The target is Protein GrpE from the Microgenomates group.

Target sequence: MSKTKPIPNLDQSVKIAELEDKLKRSLADYINLQNRIEREKESFVFLITVSIIAKLLEALDDFELAQSHLQDKGLEMAITKFKSTLSSFGLTPIDALGKDFDPATMECLEAASGAKNKVLSIRKAGYLLNNQCLRPAGVVVGQDLDTKSNTQPS

Starting minibinder sequence: MSSSSSAEKLLAAIDELSDALKSFREVLKEIDDDDDEYEDVIEKLEDKLDKIDETLDGTRGVLRS

Nothing here is measured in a lab: every structure is computed, and each effect is judged from the modelled interface.

Q: Is predicted binding gained or reduced with isoleucine in place of the binder's Leu21 and tyrosine in place of its Leu56?

A: Reduced. Leu21, on the binder's first helix, only grazes the target's Phe82, and Leu56, on the second, only grazes the target's Ile52. The mutant cannot be placed reliably, and such light contacts do not explain why. The starting design remains the current lead.

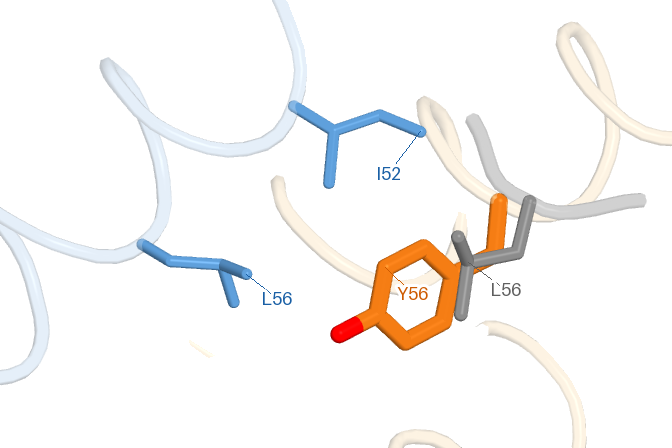
Tyrosine in place of the binder's Leu56, with target Ile52 and Leu56; close-ups show the old side chain in gray, the new in orange and target residues in blue. Dashes in these pictures mark polar contacts in a single prediction; the text goes by what most predictions agree on, which may be fewer bonds.

Q: Leucine in place of the binder's Phe24 and arginine in place of its Lys48: keep or toss, binding-wise?

A: Keep; predicted binding improves greatly. Phe24, on the first helix, lies against the target's hydrophobic Phe63, Leu75, Ala78, Ile79 and Phe82. The smaller leucine gives up only Leu75, which the binder's Ile31 now reaches, while its Leu21 settles against target Phe82.

On the second helix, Lys48 forms a salt bridge with target Asp62. Arginine, with its broad charged tip, bridges both Asp62 and Glu58 and stays against Ala59. Better fit, better charge pairing or both could be responsible. This mutant becomes the current lead.

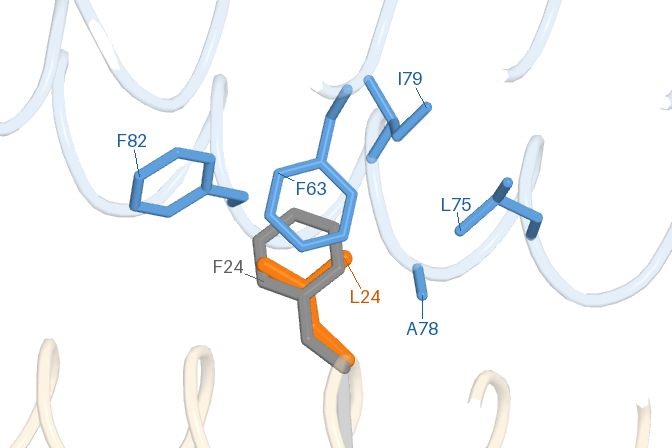
Leucine in place of the binder's Phe24, with target Phe63, Leu75, Ala78, Ile79 and Phe82.

Q: So if I introduce threonine in place of the binder's Ser6 and valine in place of its Ile31, does predicted binding go down?

A: Yes, it drops sharply, and no dependable complex emerges. In the current lead, Ser6 meets target Val45 from early in the first helix, and the loop residue Ile31 touches target Leu70, Asp72 and Leu75. Valine may be too short for that patch, or branched threonine may sit poorly in the helix. Neither swap is kept.

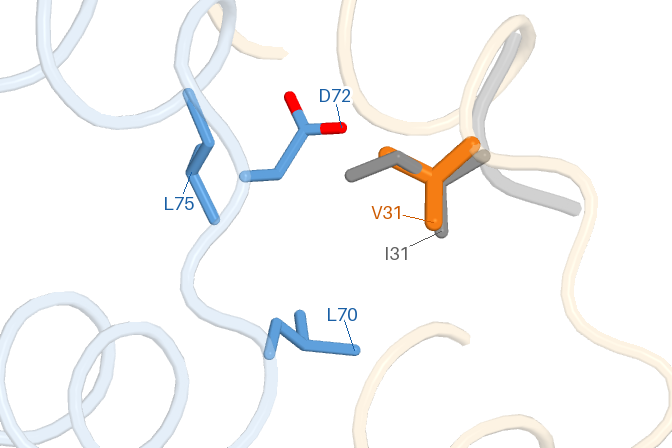
Valine in place of the binder's Ile31, with target Leu70, Asp72 and Leu75.

Q: Verdict on alanine in place of the binder's Asp19 and phenylalanine in place of its Leu28?

A: Strongly detrimental to predicted binding. Both sit on the first helix. Phenylalanine keeps Leu28's contact with target Phe63 and adds Leu75. Alanine loses Asp19's faint contact with target Lys81, and the hydrogen bond from the binder's Ser23 to that lysine also disappears. Weaker polar pairing, or a bulky ring shifting the helix, may outweigh the added hydrophobic contact. The current lead stays.

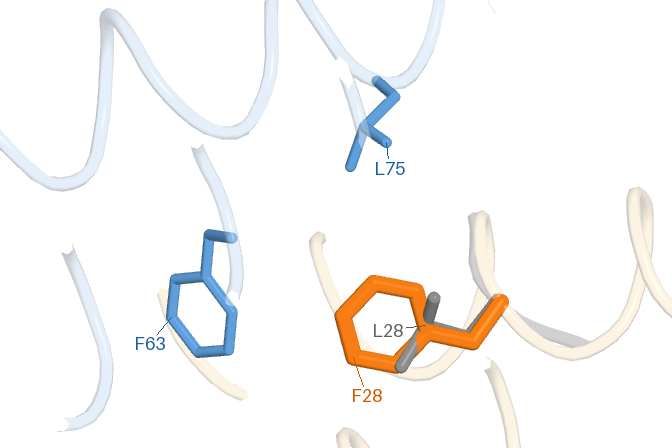
Phenylalanine in place of the binder's Leu28, with target Phe63 and Leu75.

Q: Is a mutant with alanine in place of the binder's Leu10 and valine in place of its Ala20 expected to bind less or more avidly than the current lead?

A: Less avidly, by prediction. On the first helix, Leu10 covers the target's Val45, Ile48 and Phe89, whereas alanine just brushes Val45. Valine adds target Thr85 to Ala20's contact with Phe82. Nearby, however, the binder's Leu21 loses target Phe82, its Ser23 loses Lys81 and its Leu24 loses Ile79. An exposed patch at position 10 and crowding at position 20 are both plausible causes. The swaps are dropped.

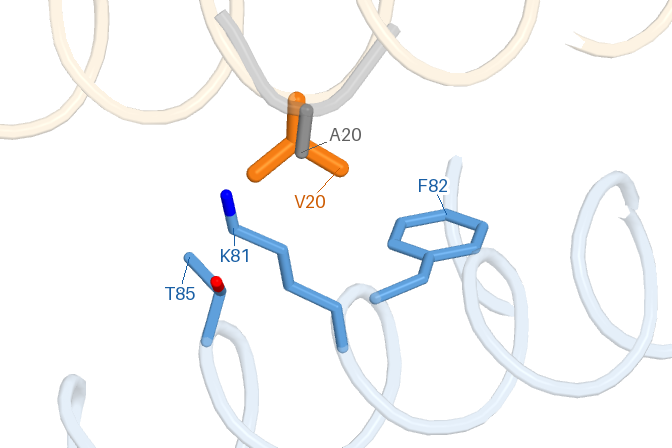
Valine in place of the binder's Ala20, with target Lys81, Phe82 and Thr85.

Q: What's the predicted binding outcome of threonine in place of the binder's Ser6, asparagine in place of its Leu28 and glycine in place of its Leu45?

A: A large reduction, with the binder's placement left uncertain. In the current lead, Ser6 touches target Val45, while Leu28 and Leu45 meet target Phe63 from different helices, Leu45 also touching Asp62. Polar asparagine is a poor partner for an aromatic ring, and glycine removes a side chain and tends to loosen helices. Threonine at position 6 is again a suspect too. Nothing carries forward.

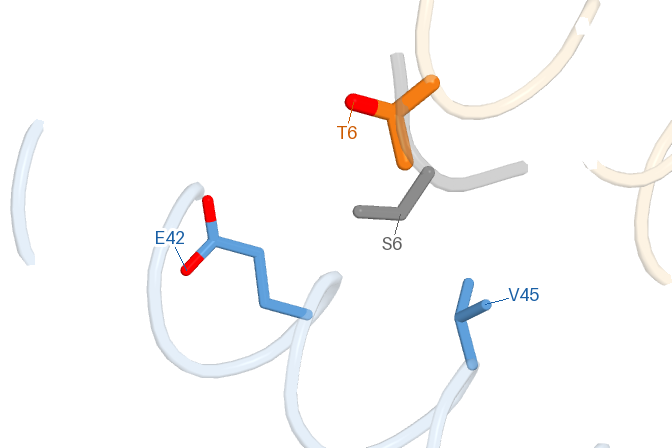
Threonine in place of the binder's Ser6, laid onto the earlier design's pose, with target Glu42 and Val45.

Q: Is predicted binding gained or reduced with tyrosine in place of the binder's Leu24 and alanine in place of its Leu45?

A: Greatly reduced, and the model finds no convincing arrangement. Both leucines normally touch target Phe63, with Leu24 also meeting Ala78, Ile79 and Phe82. The starting design accommodates a ring at position 24, but tyrosine adds a hydroxyl that may be costly to bury. Alanine at position 45 may also leave a gap. The current lead is unchanged.

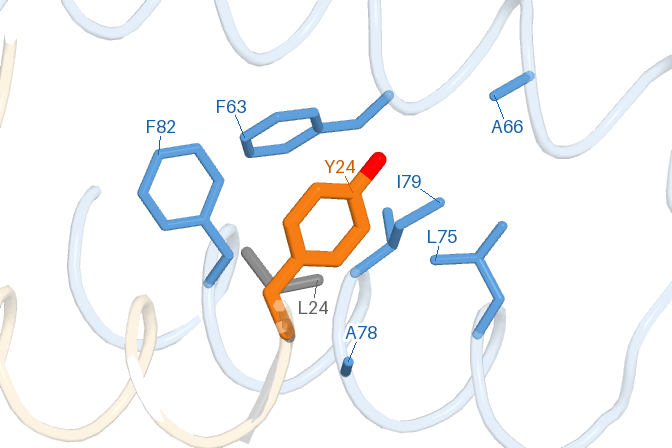
Tyrosine in place of the binder's Leu24, with target Phe63, Ala66, Leu75, Ala78, Ile79 and Phe82.

Q: Alanine in place of the binder's Leu10 and glutamate in place of its Leu49: keep or toss, binding-wise?

A: Toss; predicted binding worsens severely, with no trustworthy docking. Shortening Leu10 again removes the side chain that covers target Val45, Ile48 and Phe89. Leu49, on the second helix, rests against target Phe63, so glutamate would bring a negative charge to a hydrophobic spot beside the target's acidic Asp62. Either swap could do harm.

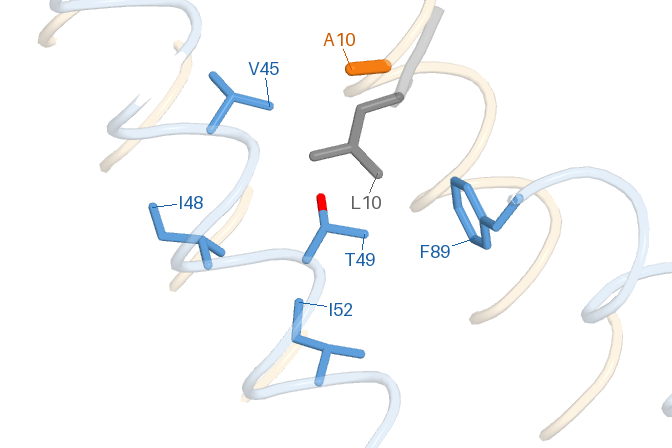
Alanine in place of the binder's Leu10, with target Val45, Ile48, Thr49, Ile52 and Phe89.

Q: If I introduce lysine in place of the binder's Ala13 and valine in place of its Ile52, does predicted binding go down?

A: No, it goes up. On the first helix, lysine preserves Ala13's contact with target Phe89 and is long enough to hydrogen-bond to the backbone of target Ser88. On the second, valine keeps Ile52's contact with target Leu56 using less bulk. The binder's Ile14 also gains target Ile52, and its Leu45 gains Ala66, although its Ile31 loses Leu70. The helices may be seating better, but neither swap can be credited alone. This mutant is now the current lead.

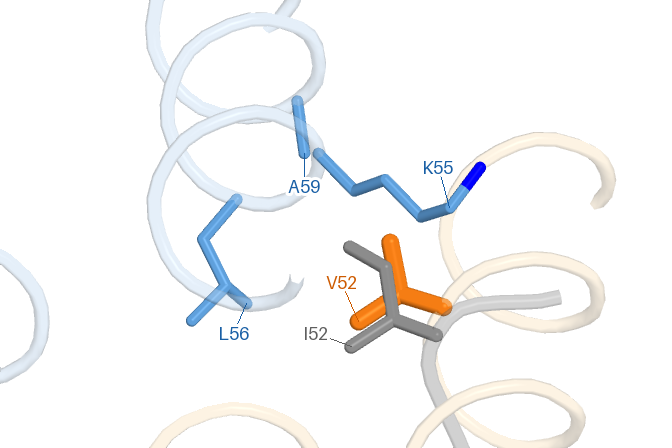
Valine in place of the binder's Ile52, with target Lys55, Leu56 and Ala59.

Q: Verdict on valine in place of the binder's Ile14 and glutamate in place of its Ile31?

A: Highly detrimental in the prediction, which no longer settles on a binding position. Valine shortens the first-helix side chain that reaches target Ile52. In the loop, Ile31 lies against target Asp72 and Leu75, and glutamate could repel the former while covering the latter poorly. Both mutants that alter Ile31 fare badly, though each carries another swap. The current lead stands.

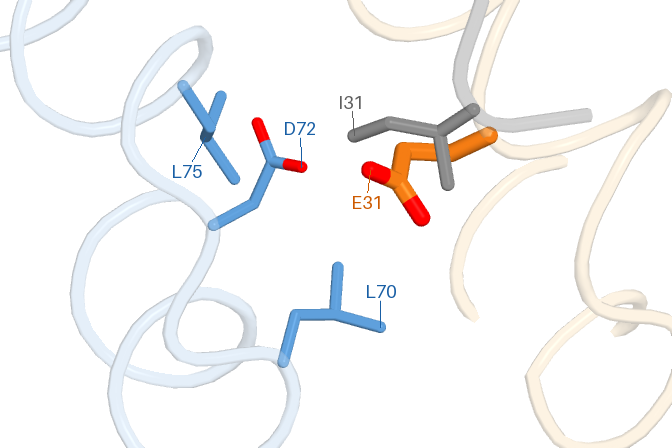
Glutamate in place of the binder's Ile31, with target Leu70, Asp72 and Leu75.

Q: With valine in place of the binder's Ala7 and aspartate in place of its Leu17, is the mutant expected to bind less or more avidly than the current lead?

A: Far less avidly, by prediction, and its position on the target is unresolved. Ala7 only skims target Val45, but Leu17, midway along the first helix, nestles among target Leu56, Thr85 and Phe89. Burying a charge there looks the likelier problem, although valine is not tested separately. Both swaps are discarded.

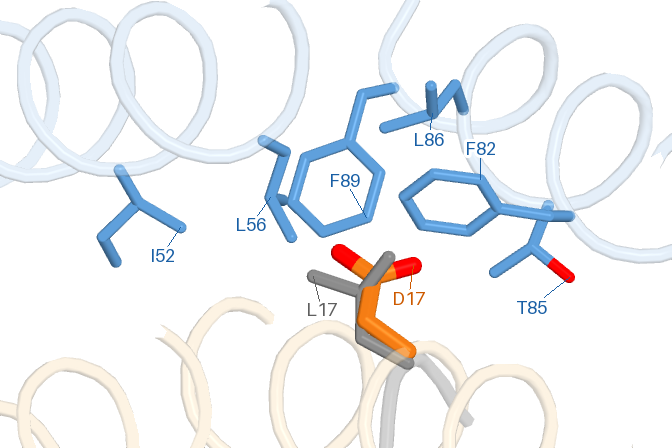
Aspartate in place of the binder's Leu17, laid onto the earlier design's pose, with target Ile52, Leu56, Phe82, Thr85, Leu86 and Phe89.

Q: What's the predicted binding outcome of arginine in place of the binder's Ser4, aspartate in place of its Lys13 and isoleucine in place of its Leu24?

A: No meaningful shift. Position 4, in the opening loop, has no lasting target contact either way. Aspartate still touches target Phe89 but loses the hydrogen bond to Ser88, suggesting that this bond is dispensable. Isoleucine retains target Phe63, Ala78 and Phe82 while losing Ile79, so a similar nonpolar side chain seems acceptable here. The current lead keeps its place.

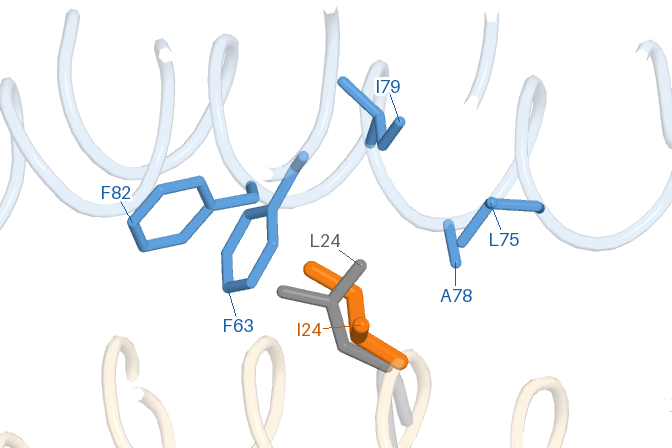
Isoleucine in place of the binder's Leu24, with target Phe63, Leu75, Ala78, Ile79 and Phe82.

Q: Is predicted binding gained or reduced with aspartate in place of the binder's Glu16 and tyrosine in place of its Arg48?

A: Reduced, by a wide margin. On the first helix, Glu16 lightly touches target Thr85 and Ser88, and aspartate still grazes Thr85. At position 48, tyrosine lies against target Glu58 and Ala59 but cannot form arginine's salt bridges to Glu58 and Asp62. Losing the positive charge beside these acids is the more probable cause. The mutant is set aside.

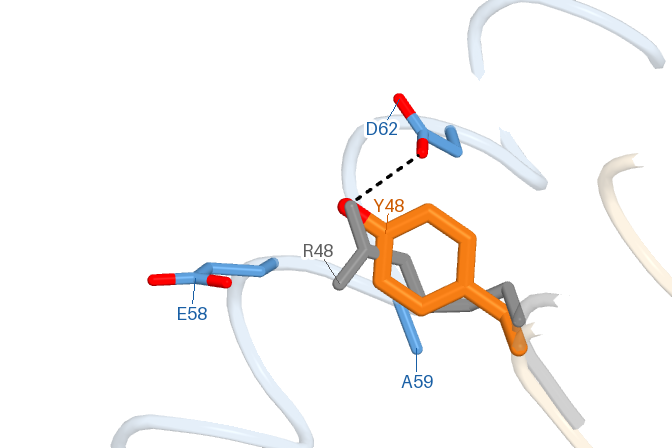
Tyrosine in place of the binder's Arg48, with target Glu58, Ala59 and Asp62.

Q: Threonine in place of the binder's Val27 and glycine in place of its Leu45: keep or toss, binding-wise?

A: Toss; predicted binding falls steeply, and no reliable complex is modelled. Val27, late in the first helix, meets target Gly74 and Leu75, where threonine would introduce a polar hydroxyl. Glycine strips away the side chain touching target Asp62, Phe63 and Ala66. Every mutant that shortens Leu45 does much worse, which points to that leucine without isolating it.

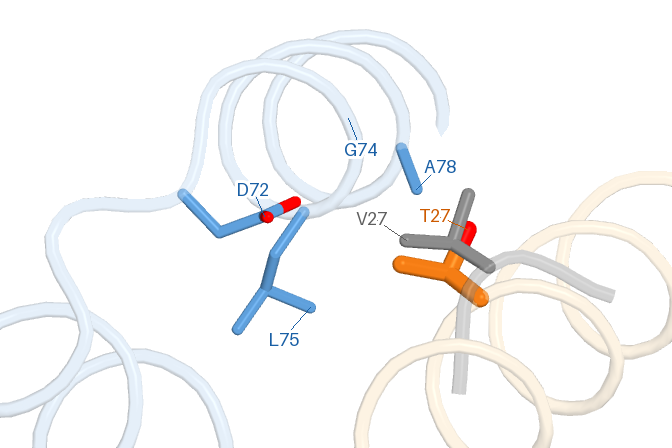
Threonine in place of the binder's Val27, with target Asp72, Gly74, Leu75 and Ala78.

Q: So if I introduce proline in place of the binder's Ser5 and alanine in place of its Ser6, does predicted binding go down?

A: No, it holds steady. Position 5 makes no consistent target contact before or after, and proline is often tolerated at the start of a helix. Alanine touches target Val45 just as Ser6 does, so the serine hydroxyl appears unnecessary. The current lead is retained.

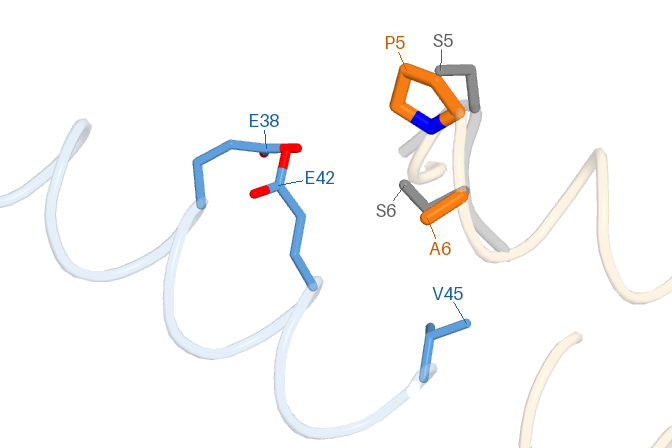
Alanine in place of the binder's Ser6 and proline in place of its Ser5, with target Glu38, Glu42 and Val45.

Q: Verdict on alanine in place of the binder's Val27, aspartate in place of its Tyr38 and alanine in place of its Val52?

A: Beneficial to predicted binding. Ala27 keeps target Leu75 but lets go of Gly74, and Ala52 now only brushes target Leu56. Early in the second helix, aspartate retains Tyr38's contact with target Leu70 and adds a hydrogen bond to His69. The binder's Asp19 also gains a salt bridge to target Lys81, and its Leu28 takes over Leu75 from its Ile31. Smaller side chains may let these polar pairs form, though the swaps' contributions cannot be separated. All three are kept.

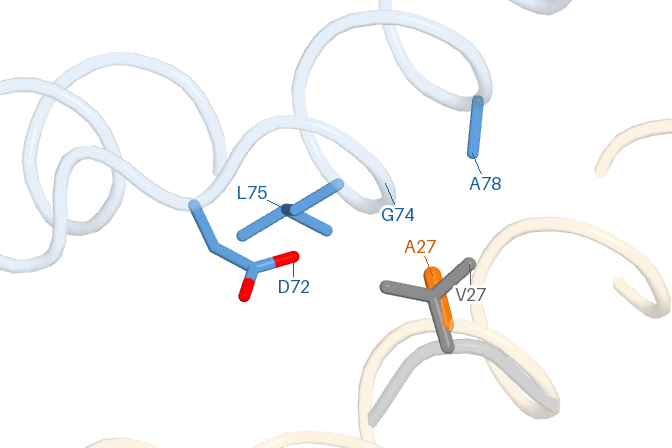
Alanine in place of the binder's Val27, with target Asp72, Gly74, Leu75 and Ala78.

That mutant is the best overall, with a confidently modelled interface and far better predicted binding than the start. It carries Lys13, Leu24, Ala27, Asp38, Arg48 and Ala52.

Final sequence: MSSSSSAEKLLAKIDELSDALKSLREALKEIDDDDDEDEDVIEKLEDRLDKADETLDGTRGVLRS

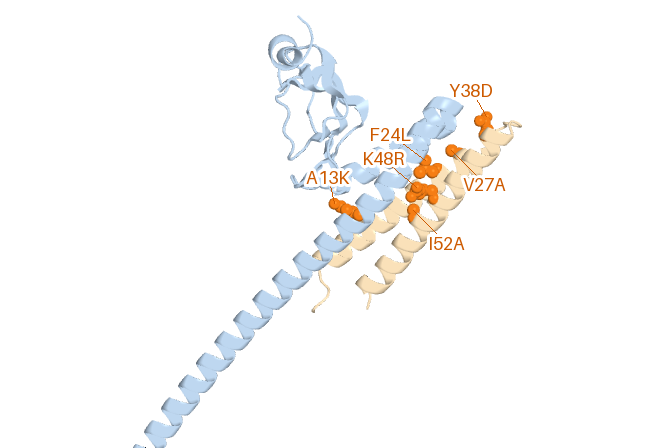
The whole final complex, with the target in pale blue, the binder in pale orange and side chains that differ from the start as orange spheres.

For this target, the predictions favor a hydrophobic face of medium-sized side chains. Binder Leu10 and Leu17 cover the region around target Phe89, Leu24 sits between target Phe63 and Phe82, and binder Leu28, Leu45 and Leu49 gather around target Phe63. They also favor keeping the binder's loop Ile31, while alanine is enough at its positions 27 and 52.

Around that face, the favored designs match the target's polar groups: binder Arg48 with target Glu58 and Asp62, binder Asp19 and Ser23 with target Lys81, and binder Asp38 with target His69. Binder positions 4, 5 and 13 appear permissive. As every swap is tested alongside others, these preferences are inferences. The predictions argue against cutting back binder Leu10 or Leu45, putting acids at positions 17, 31 or 49, adding aromatic bulk at 24 or 28, and removing the positive charge at 48.